# Mutating a minibinder against a Paenibacillus popilliae ATPase component

The surface this binder covers is mostly beta strand, with exposed backbone edges and hydrophobic side chains bordered by loops and helices. It belongs to an ATPase component from Paenibacillus popilliae, and the sequence here may be just one domain of that protein.

Target sequence: MKRRLGIAQALIASPKIVLVDEPTAGLDPAERIRFRNLLRSLSEERIVILSTHIVEDIAATCSSLAVIKNGHATSFPSLQALASQAKGKVWKWKVRSEQYNQLHMKGEVISTEVTTDAVELRVLSTERPDEAAVEVNPTIEEGYLVWNQKAERIL

The starting design, a 66-residue minibinder: GAAAYFYDDEDDLDEAVDIVIAILGPDSSPEERRRYFKAIRKLAREVVKKRKKGKEPRILTILPAN

Folding the sequences together gives this model.
């Protein structure tokens, strides 16, 4: 039997599996905390399946992660495992602002940050893109990007 | 708003399409829905199996990708 009900009403039926879709959209901080506590309580005797695009909620609640693309699921034991897909491929360094427009390098620019006289580059590359570039730990989003690029060629 | 769907066990999930519609939206094609349903069902069955063996996870998070 499938029903779309309020969480309190559903607890009366004592279901084994609960799917929650985008549960924190529009919640204030206090409501988000109460929701997290509710998820823990539900998961004590139930399996909770959480669908969300909000990385902060994933980081706060996730004990297992799957990414679903084109109908194929890839399981990750943690958010760090997803982030690690980009390990060794993320680089950061600064160039002078007047040199940025003439910069020619291998790799894909992820982001830029303009500071006083410089542009700080964050670049995705399998090799060090510049002598000044320092390898940095990837974010979850960068791990997802690398994973997704590989998945588009295979899936 | 948030939506919650409740099932008595993993066998109910085998016939449930509401999860897929919640993830893909109402304009998704029948082929997309079937592919995603199969993937979600497989994940749910794996989680149930691990839970019965006293292993993790208690919460499975699904991140849809384009």
């Amino acid at each position: 039997m499938k029903r779309r009900l309020g969480i309190a009403q559903a607890l009366i039926a004592s279901p084994k599996i609960v799917l929650v879709d985008e549960p924190t959209a529009g919640l204030d901080p206090a409501e988000r905390i109460r929701f997290r506590n509710l998820l823990r309580s539900l998961s004590e005797e139930r399996i909770v399946i959480l669908s969300t695009h909000i990385v902060e909620d994933i980081a706060a609640t996730c004990s297992s992660l799957a990414v679903i693309k084109n109908g194929h699921a890839t399981s990750f034991p943690s958010l760090q495992a997803l982030a690690s897909q980009a390990k060794g491929k993320v680089w950061k360094w600064k160039v002078r602002s007047e040199q940025y427009n003439q910069l020619h390098m291998k790799g894909e620019v992820i982001s830029t940050e303009v500071t006083t006289d410089a542009v700080e580059l964050r670049v995705l590359s399998t090799e060090r893109p510049d002598e000044a570039a320092v390898e940095v730990n990837p974010t979850i989003e960068e791990g997802y990007l690398v994973w997704n690029q590989k998945a588009e060629r295979i899936l | 708003g948030a939506a919650a769907y409740f099932y008595d066990d993993e066998d109910d999930l085998d016939e449930a399409v509401d999860i897929v519609i919640a993830i893909l939206g109402p304009d998704s094609s029948p082929e997309e829905r079937r592919r995603y349903f199969k993937a979600i069902r497989k994940l749910a069955r794996e989680v149930v199996k691990k839970r019965k063996k006293g292993k993790e996870p208690r919460i499975l998070t699904i991140l849809p990708a384009n």

All structures and binding outcomes here are computed, not measured.

The binder's first strand pairs with the target from K16 to D21. Its second runs between two target segments, V48 to T52 and S64 to I68, and its two helices rest on nearby side chains. Each candidate mutates the working design, meaning the best binder so far.

## F6->Y and I19->V

Do F6->Y and I19->V enhance affinity, reduce it or leave it alone? They are predicted to reduce it.

Binder F6 sits against target A10, P15 and V18, while I19, on the first helix, touches target L19. The candidate has no reliable bound structure. A hydroxyl added to a nonpolar patch could be responsible, as could the shorter helix side chain.

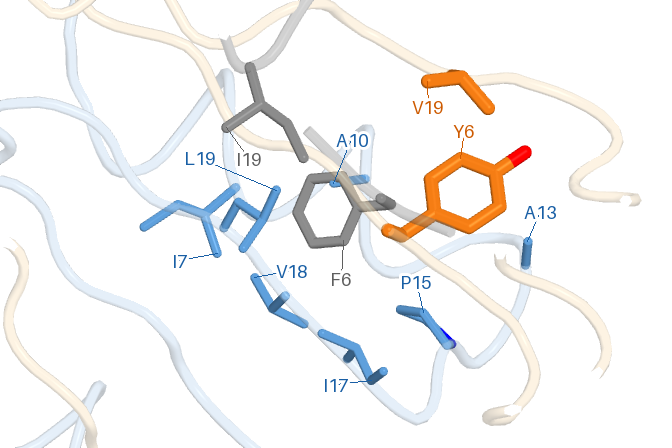
F6->Y and I19->V near target A10, P15, V18 and L19, with old side chains gray, new ones orange and target residues blue. Each close-up shows one of several predicted models, with close polar atoms joined by dashes; the discussion ignores those that don't recur across predictions.

## L13->R and E56->M

How would L13->R and E56->M change engagement with the target? They are expected to weaken it.

Binder L13 only grazes target I17, and loop residue E56 has no steady partner. The mutant cannot be placed with confidence, and such sparse contacts do not explain why.

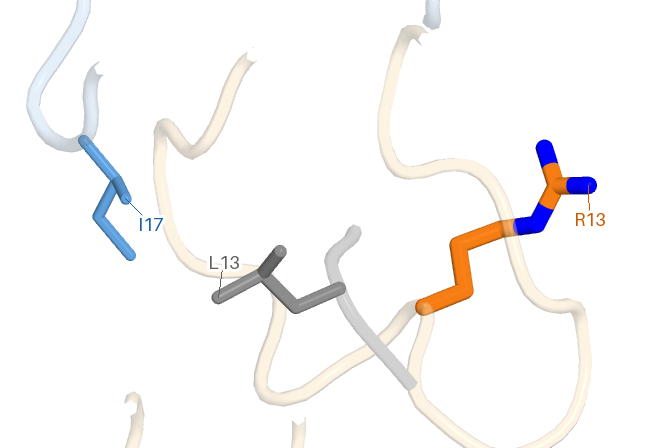
L13->R beside target I17, with the variant laid onto the earlier design's pose.

## E10->I and I62->R

Could E10->I and I62->R weaken the interaction? Yes, the prediction is that they do.

Binder E10 merely brushes target I17, but I62 lies in the second strand, touching target I49 and I68 and pairing with the backbone of L50 and T52. No convincing complex emerges. Putting a charge in that hydrophobic setting is the likelier cause, though neither mutation is tested alone.

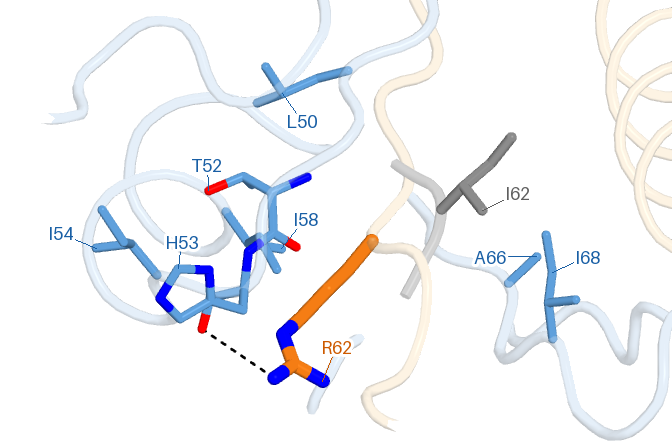
I62->R among target L50, T52, A66 and I68.

## A39->M

How does A39->M change affinity? It lowers the predicted affinity.

This alanine on the second helix rests against target I68. With methionine, the binder finds no dependable placement, perhaps because the long side chain crowds the gap between helix and target.

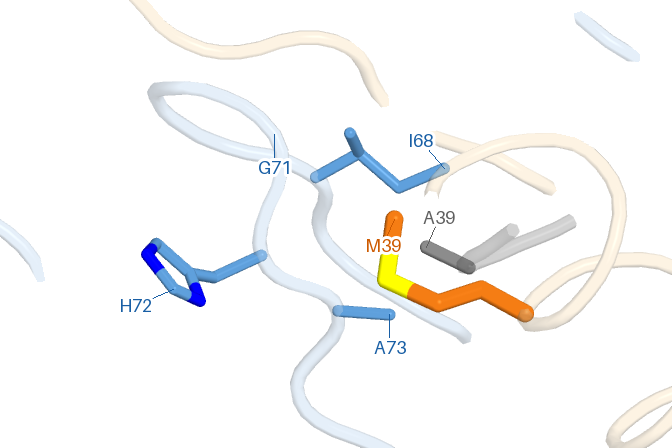
A39->M near target I68, G71, H72 and A73.

## L60->V

Is L60->V a gain, a loss or neutral for affinity? It is predicted to be about neutral, and is not kept.

Valine preserves this strand position's backbone hydrogen bonds to target V48 and L50 but gives up leucine's contact with S64. Valine suits beta strands, and the backbone pairing may matter more here than the side chain's reach.

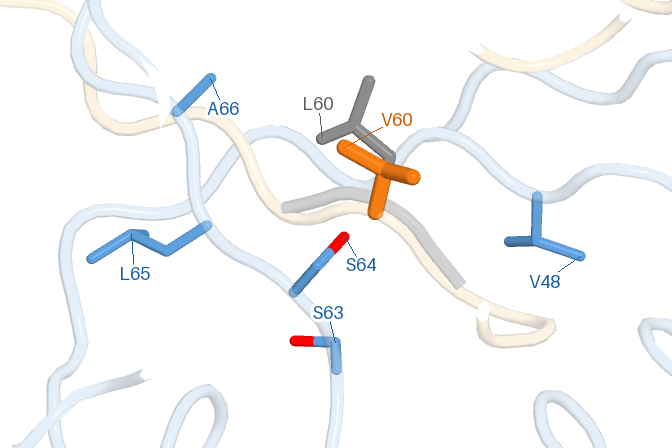
L60->V beside target V48, S64 and A66.

## L63->K and A65->I

What would L63->K and A65->I do to engagement? Modelled engagement weakens.

Binder L63 nestles against target H53, V67 and Y144, and A65 meets target K69 and Y144. The pair leaves no trustworthy pose. Lysine may bring charge into a largely nonpolar site, or isoleucine may be too bulky just beyond the strand.

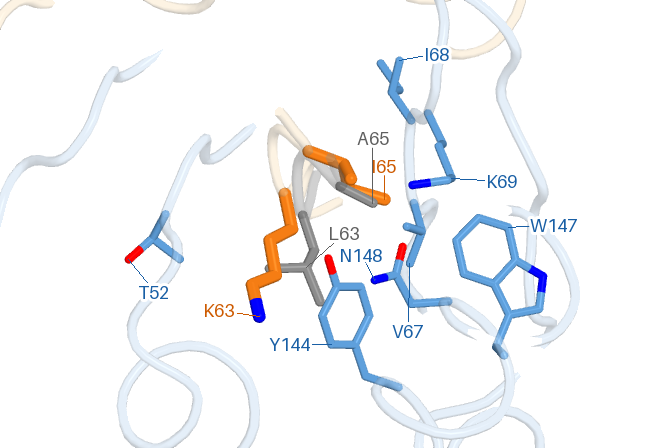
L63->K and A65->I near target V67, K69 and Y144.

## I19->L and A22->I

Might I19->L and A22->I loosen the interaction? Yes, weaker binding is predicted.

Both sit on the first helix, where I19 contacts target L19 and A22 skims target D21. The bound arrangement becomes uncertain. Both replacements are hydrophobic, so shape or bulk is a more plausible problem than polarity.

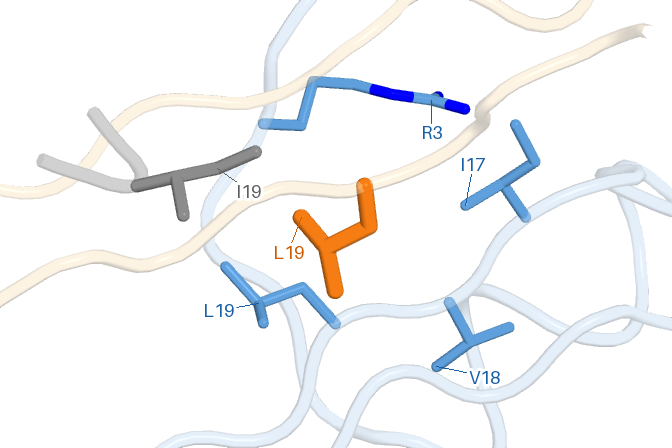
I19->L near target I17, V18 and L19, with the variant laid onto the earlier design's pose.

## L13->W

What does L13->W do to affinity? Computed affinity stays about the same, so leucine remains.

The light touch on target I17 disappears, and tryptophan finds no steady partner. The first strand also rearranges its backbone bonds to target L19 and D21. A large ring seems to offer little with nothing to lie against.

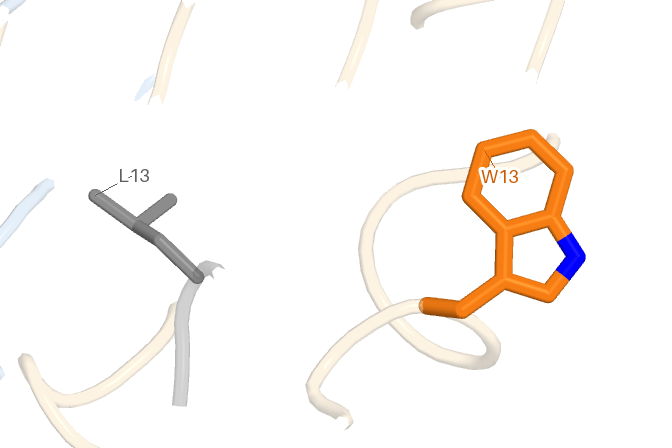
L13->W, with the old binder laid onto the new pose and no target residue close enough to draw.

## F6->Y and I19->T

Do F6->Y and I19->T raise, reduce or preserve affinity? They are expected to reduce it.

Each brings a hydroxyl to a nonpolar contact, position 6 at target A10, P15 and V18, and position 19 at target L19. Again there is no reliable complex. Tyrosine has only appeared alongside a change at 19, so its own effect is unknown.

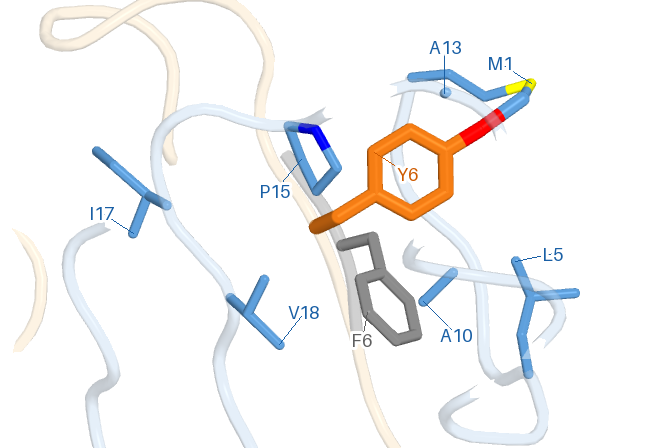
F6->Y among target A10, P15 and V18.

## A3->T

How would A3->T change engagement? It greatly strengthens predicted engagement, and this candidate becomes the working design.

Position 3 keeps its backbone hydrogen bond to target D21. Elsewhere, binder E10, V20 and I23 gain contacts with target I47, L19 and D21, respectively. Binder D18 loses its salt bridge to target K2, and binder R35 and Y36 lose hydrogen bonds to target N70.

The unchanged local contact does not explain the gain. Threonine branches at its beta carbon and favors strands more than alanine does, so it may steady the first strand and help the neighboring helix settle.

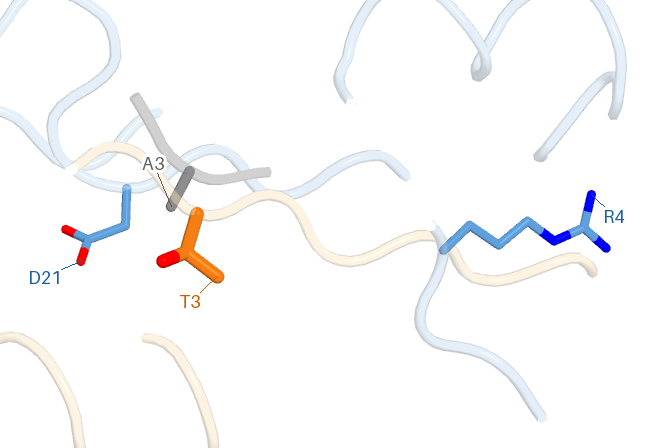
A3->T beside target R4 and D21.

## L24->M and A39->V

Could L24->M and A39->V weaken the interaction? That is unlikely: they are predicted to strengthen it, and both carry forward.

Binder L24 only grazes target S51 and I68, whereas flexible methionine settles against S51. On the second helix, A39 now just brushes target A73, and valine makes fuller contact with A73 and S75. Either could supply the gain. The earlier result with methionine at 39 suggests room there for only a compact addition.

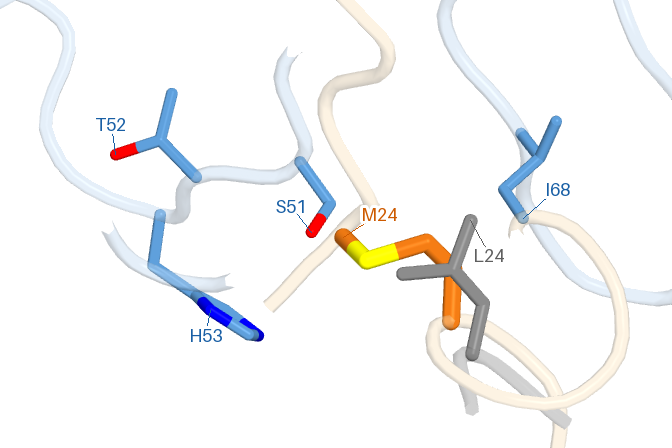
L24->M near target S51, T52 and I68.

## I23->L and M24->Y

How do I23->L and M24->Y change affinity? They are computed to lower it.

Position 23 still touches target D21. Tyrosine keeps the contact with target S51 and adds hydrogen bonds to D21 and E22, so the contacts alone do not explain the decline. Those bonds may not repay the cost of fitting a ring and stripping water from acidic groups.

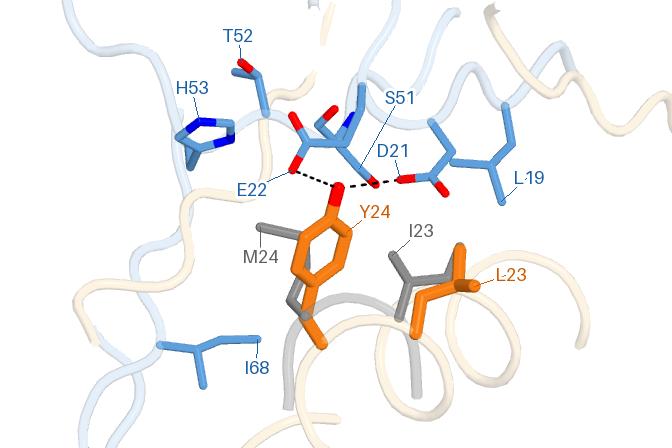
M24->Y and I23->L near target D21, E22 and S51.

## I59->V and I62->V

Are I59->V and I62->V favorable, unfavorable or neutral for affinity? The prediction is strongly unfavorable.

Binder I59 reaches a broad patch including target L39, S43 and V48, while I62 pairs with target L50 and T52. Each mutation removes just one carbon, yet no credible pose remains. Since valine suits strands, lost side-chain packing is the more plausible cause.

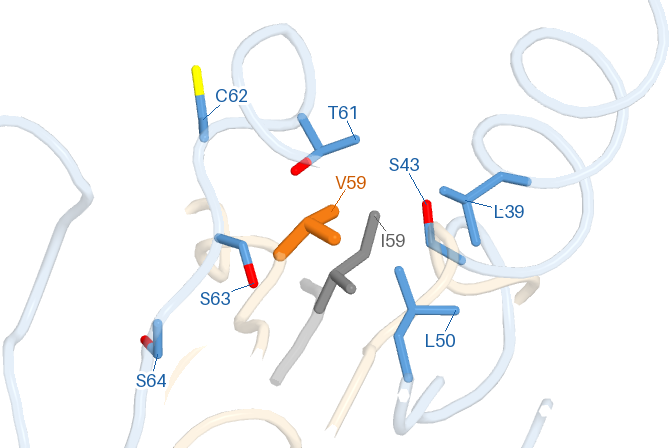
I59->V near target L39, S43 and S63, with the variant laid onto the earlier design's pose.

## I23->K and R35->L

How would I23->K and R35->L affect engagement? They sharply weaken it in the model.

Binder I23 lies against target D21, and R35 hydrogen bonds to the backbone of target G71. Lysine beside aspartate might seem attractive, but no dependable structure supports a salt bridge. Leucine also cannot donate arginine's side-chain hydrogen bond, so either change could hurt.

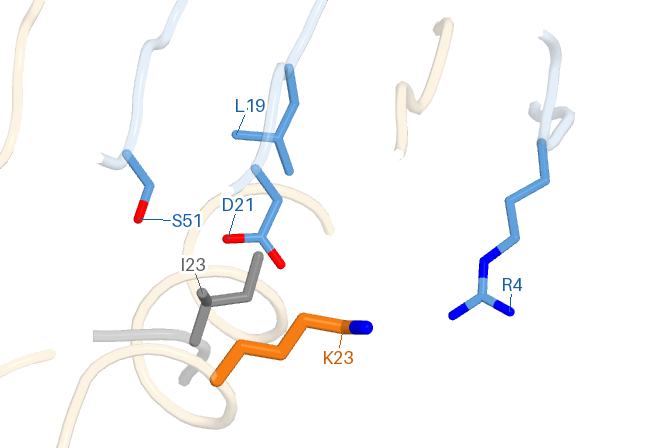
I23->K near target R4, L19, D21 and S51.

## P57->Y and R58->E

Could P57->Y and R58->E weaken binding? Yes, a large loss is predicted.

In the loop before the second strand, P57 skims target C62 to S64 and R58 leans on target S43. The mutant's placement is unresolved. Removing proline may loosen the loop, or glutamate may be repelled by nearby target E44.

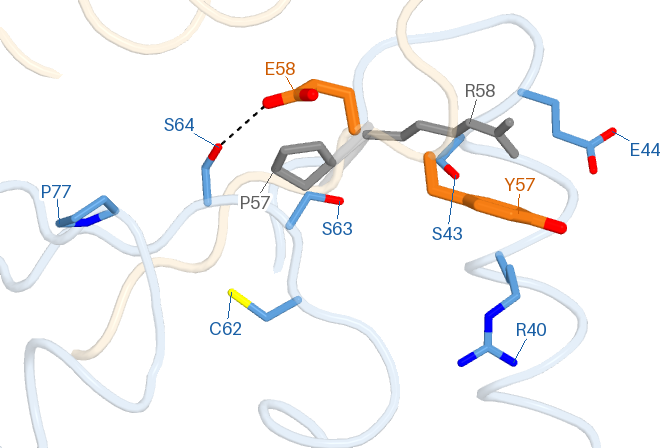
R58->E and P57->Y near target S43, E44 and S63.

## R51->N

How does R51->N change affinity? Expected affinity drops steeply.

From the second helix, arginine hydrogen bonds to the backbone of target S43 and E44 and lies along E44 and E45. Asparagine yields no reliable complex, probably because it lacks both the reach and the positive charge that suit this acidic patch.

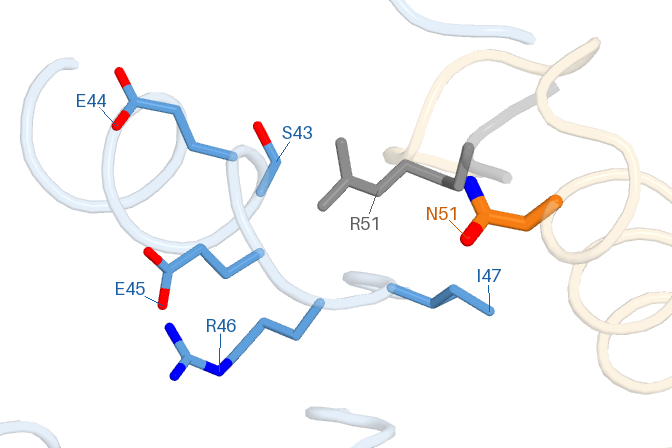
R51->N beside target S43, E44 and E45.

## L60->V and L63->V

Do L60->V and L63->V improve, reduce or maintain affinity? They are predicted to reduce it greatly.

Binder L60 pairs with target V48 and L50, and L63 fills the space by target H53, V67 and Y144. The double mutant cannot be confidently positioned. L60->V alone was about neutral in the starting design, which points toward the shortening of L63, although the background has since changed.

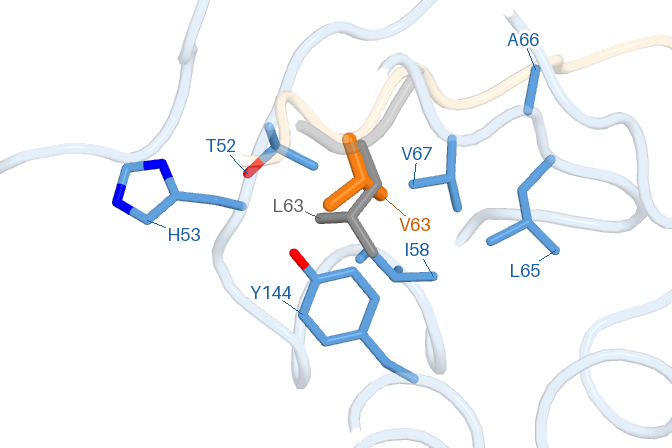
L63->V among target H53, V67 and Y144.

## R58->G and P64->K

What would R58->G and P64->K do to engagement? They strengthen modelled engagement, and both join the working design.

Where arginine leaned on target S43, glycine makes backbone hydrogen bonds with S43 and V48. At the strand's other end, lysine keeps the contact with target H53 and adds a backbone bond to T52. Glycine's flexibility and lysine's backbone NH, which proline lacks, may each extend the strand pairing, but their contributions cannot be separated.

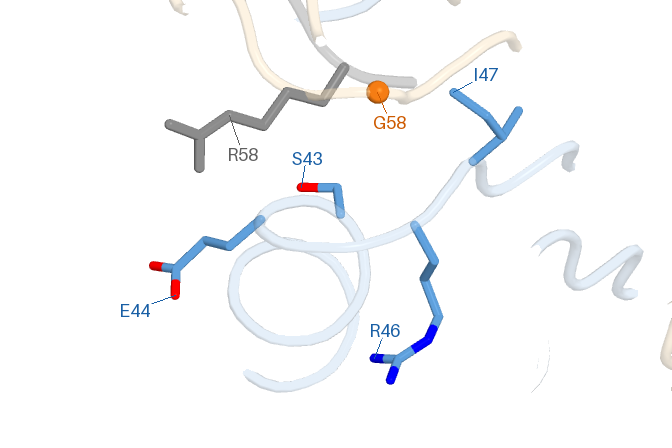
R58->G near target S43, E44, R46 and I47.

## R35->K and V39->A

Might R35->K and V39->A weaken the interaction? Yes, it is predicted to be far weaker.

Lysine touches target G71 but loses arginine's hydrogen bond to it and the contact with H72. Alanine gives up target S75 and scarcely reaches A73. Binder V20, I23 and M24 also lose contacts, suggesting that the pair disturbs the seating of both helices. Neither mutation is kept.

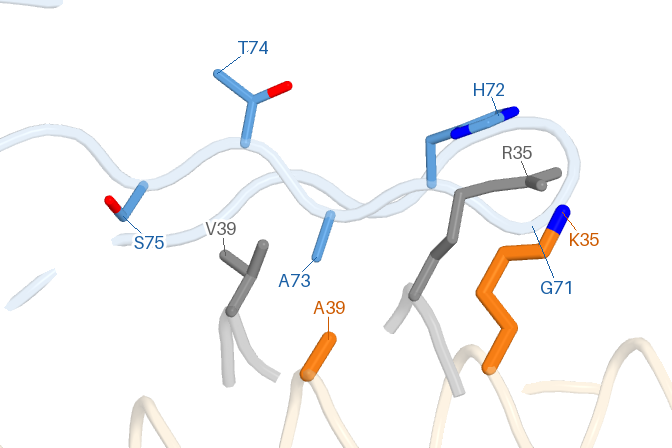
V39->A and R35->K near target G71, H72, A73 and S75.

## What this target wants from a binder

The best design carries A3->T, L24->M, A39->V, R58->G and P64->K, and its predicted binding is far better than the starting design's.

Final sequence: GATAYFYDDEDDLDEAVDIVIAIMGPDSSPEERRRYFKVIRKLAREVVKKRKKGKEPGILTILKAN

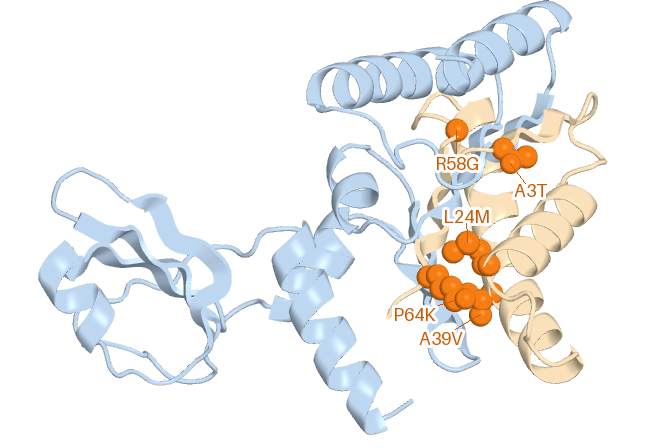
The whole final complex, with the target pale blue, the binder pale orange and side chains that differ from the start as orange spheres.

The predictions favor a binder built around strand pairing. In the first strand they prefer threonine to alanine at 3, with F6 retained against a nonpolar patch. Along the second they favor backbone bonds to both neighboring target segments, extended by G58 and K64 together. Full-sized hydrophobic side chains at binder positions 59, 62 and 63 look worth preserving, while 60 tolerated valine on its own.

On the binder's helices, the favored arrangement keeps isoleucine at 19 and 23 and combines flexible M24 with compact V39. Arginine is retained at 35, reaching target G71, and is strongly preferred to asparagine at 51.

The predictions argue against adding charge to the second strand's hydrophobic positions, trimming those that pack broadly, or putting a long side chain at 39. Extra bulk at 13 brings no benefit, and the candidate with tyrosine at 24 shows that new hydrogen bonds need not improve predicted binding. Many of these lessons come from paired mutations, so the firmest are those tested singly, at binder positions 3, 13, 39, 51 and 60.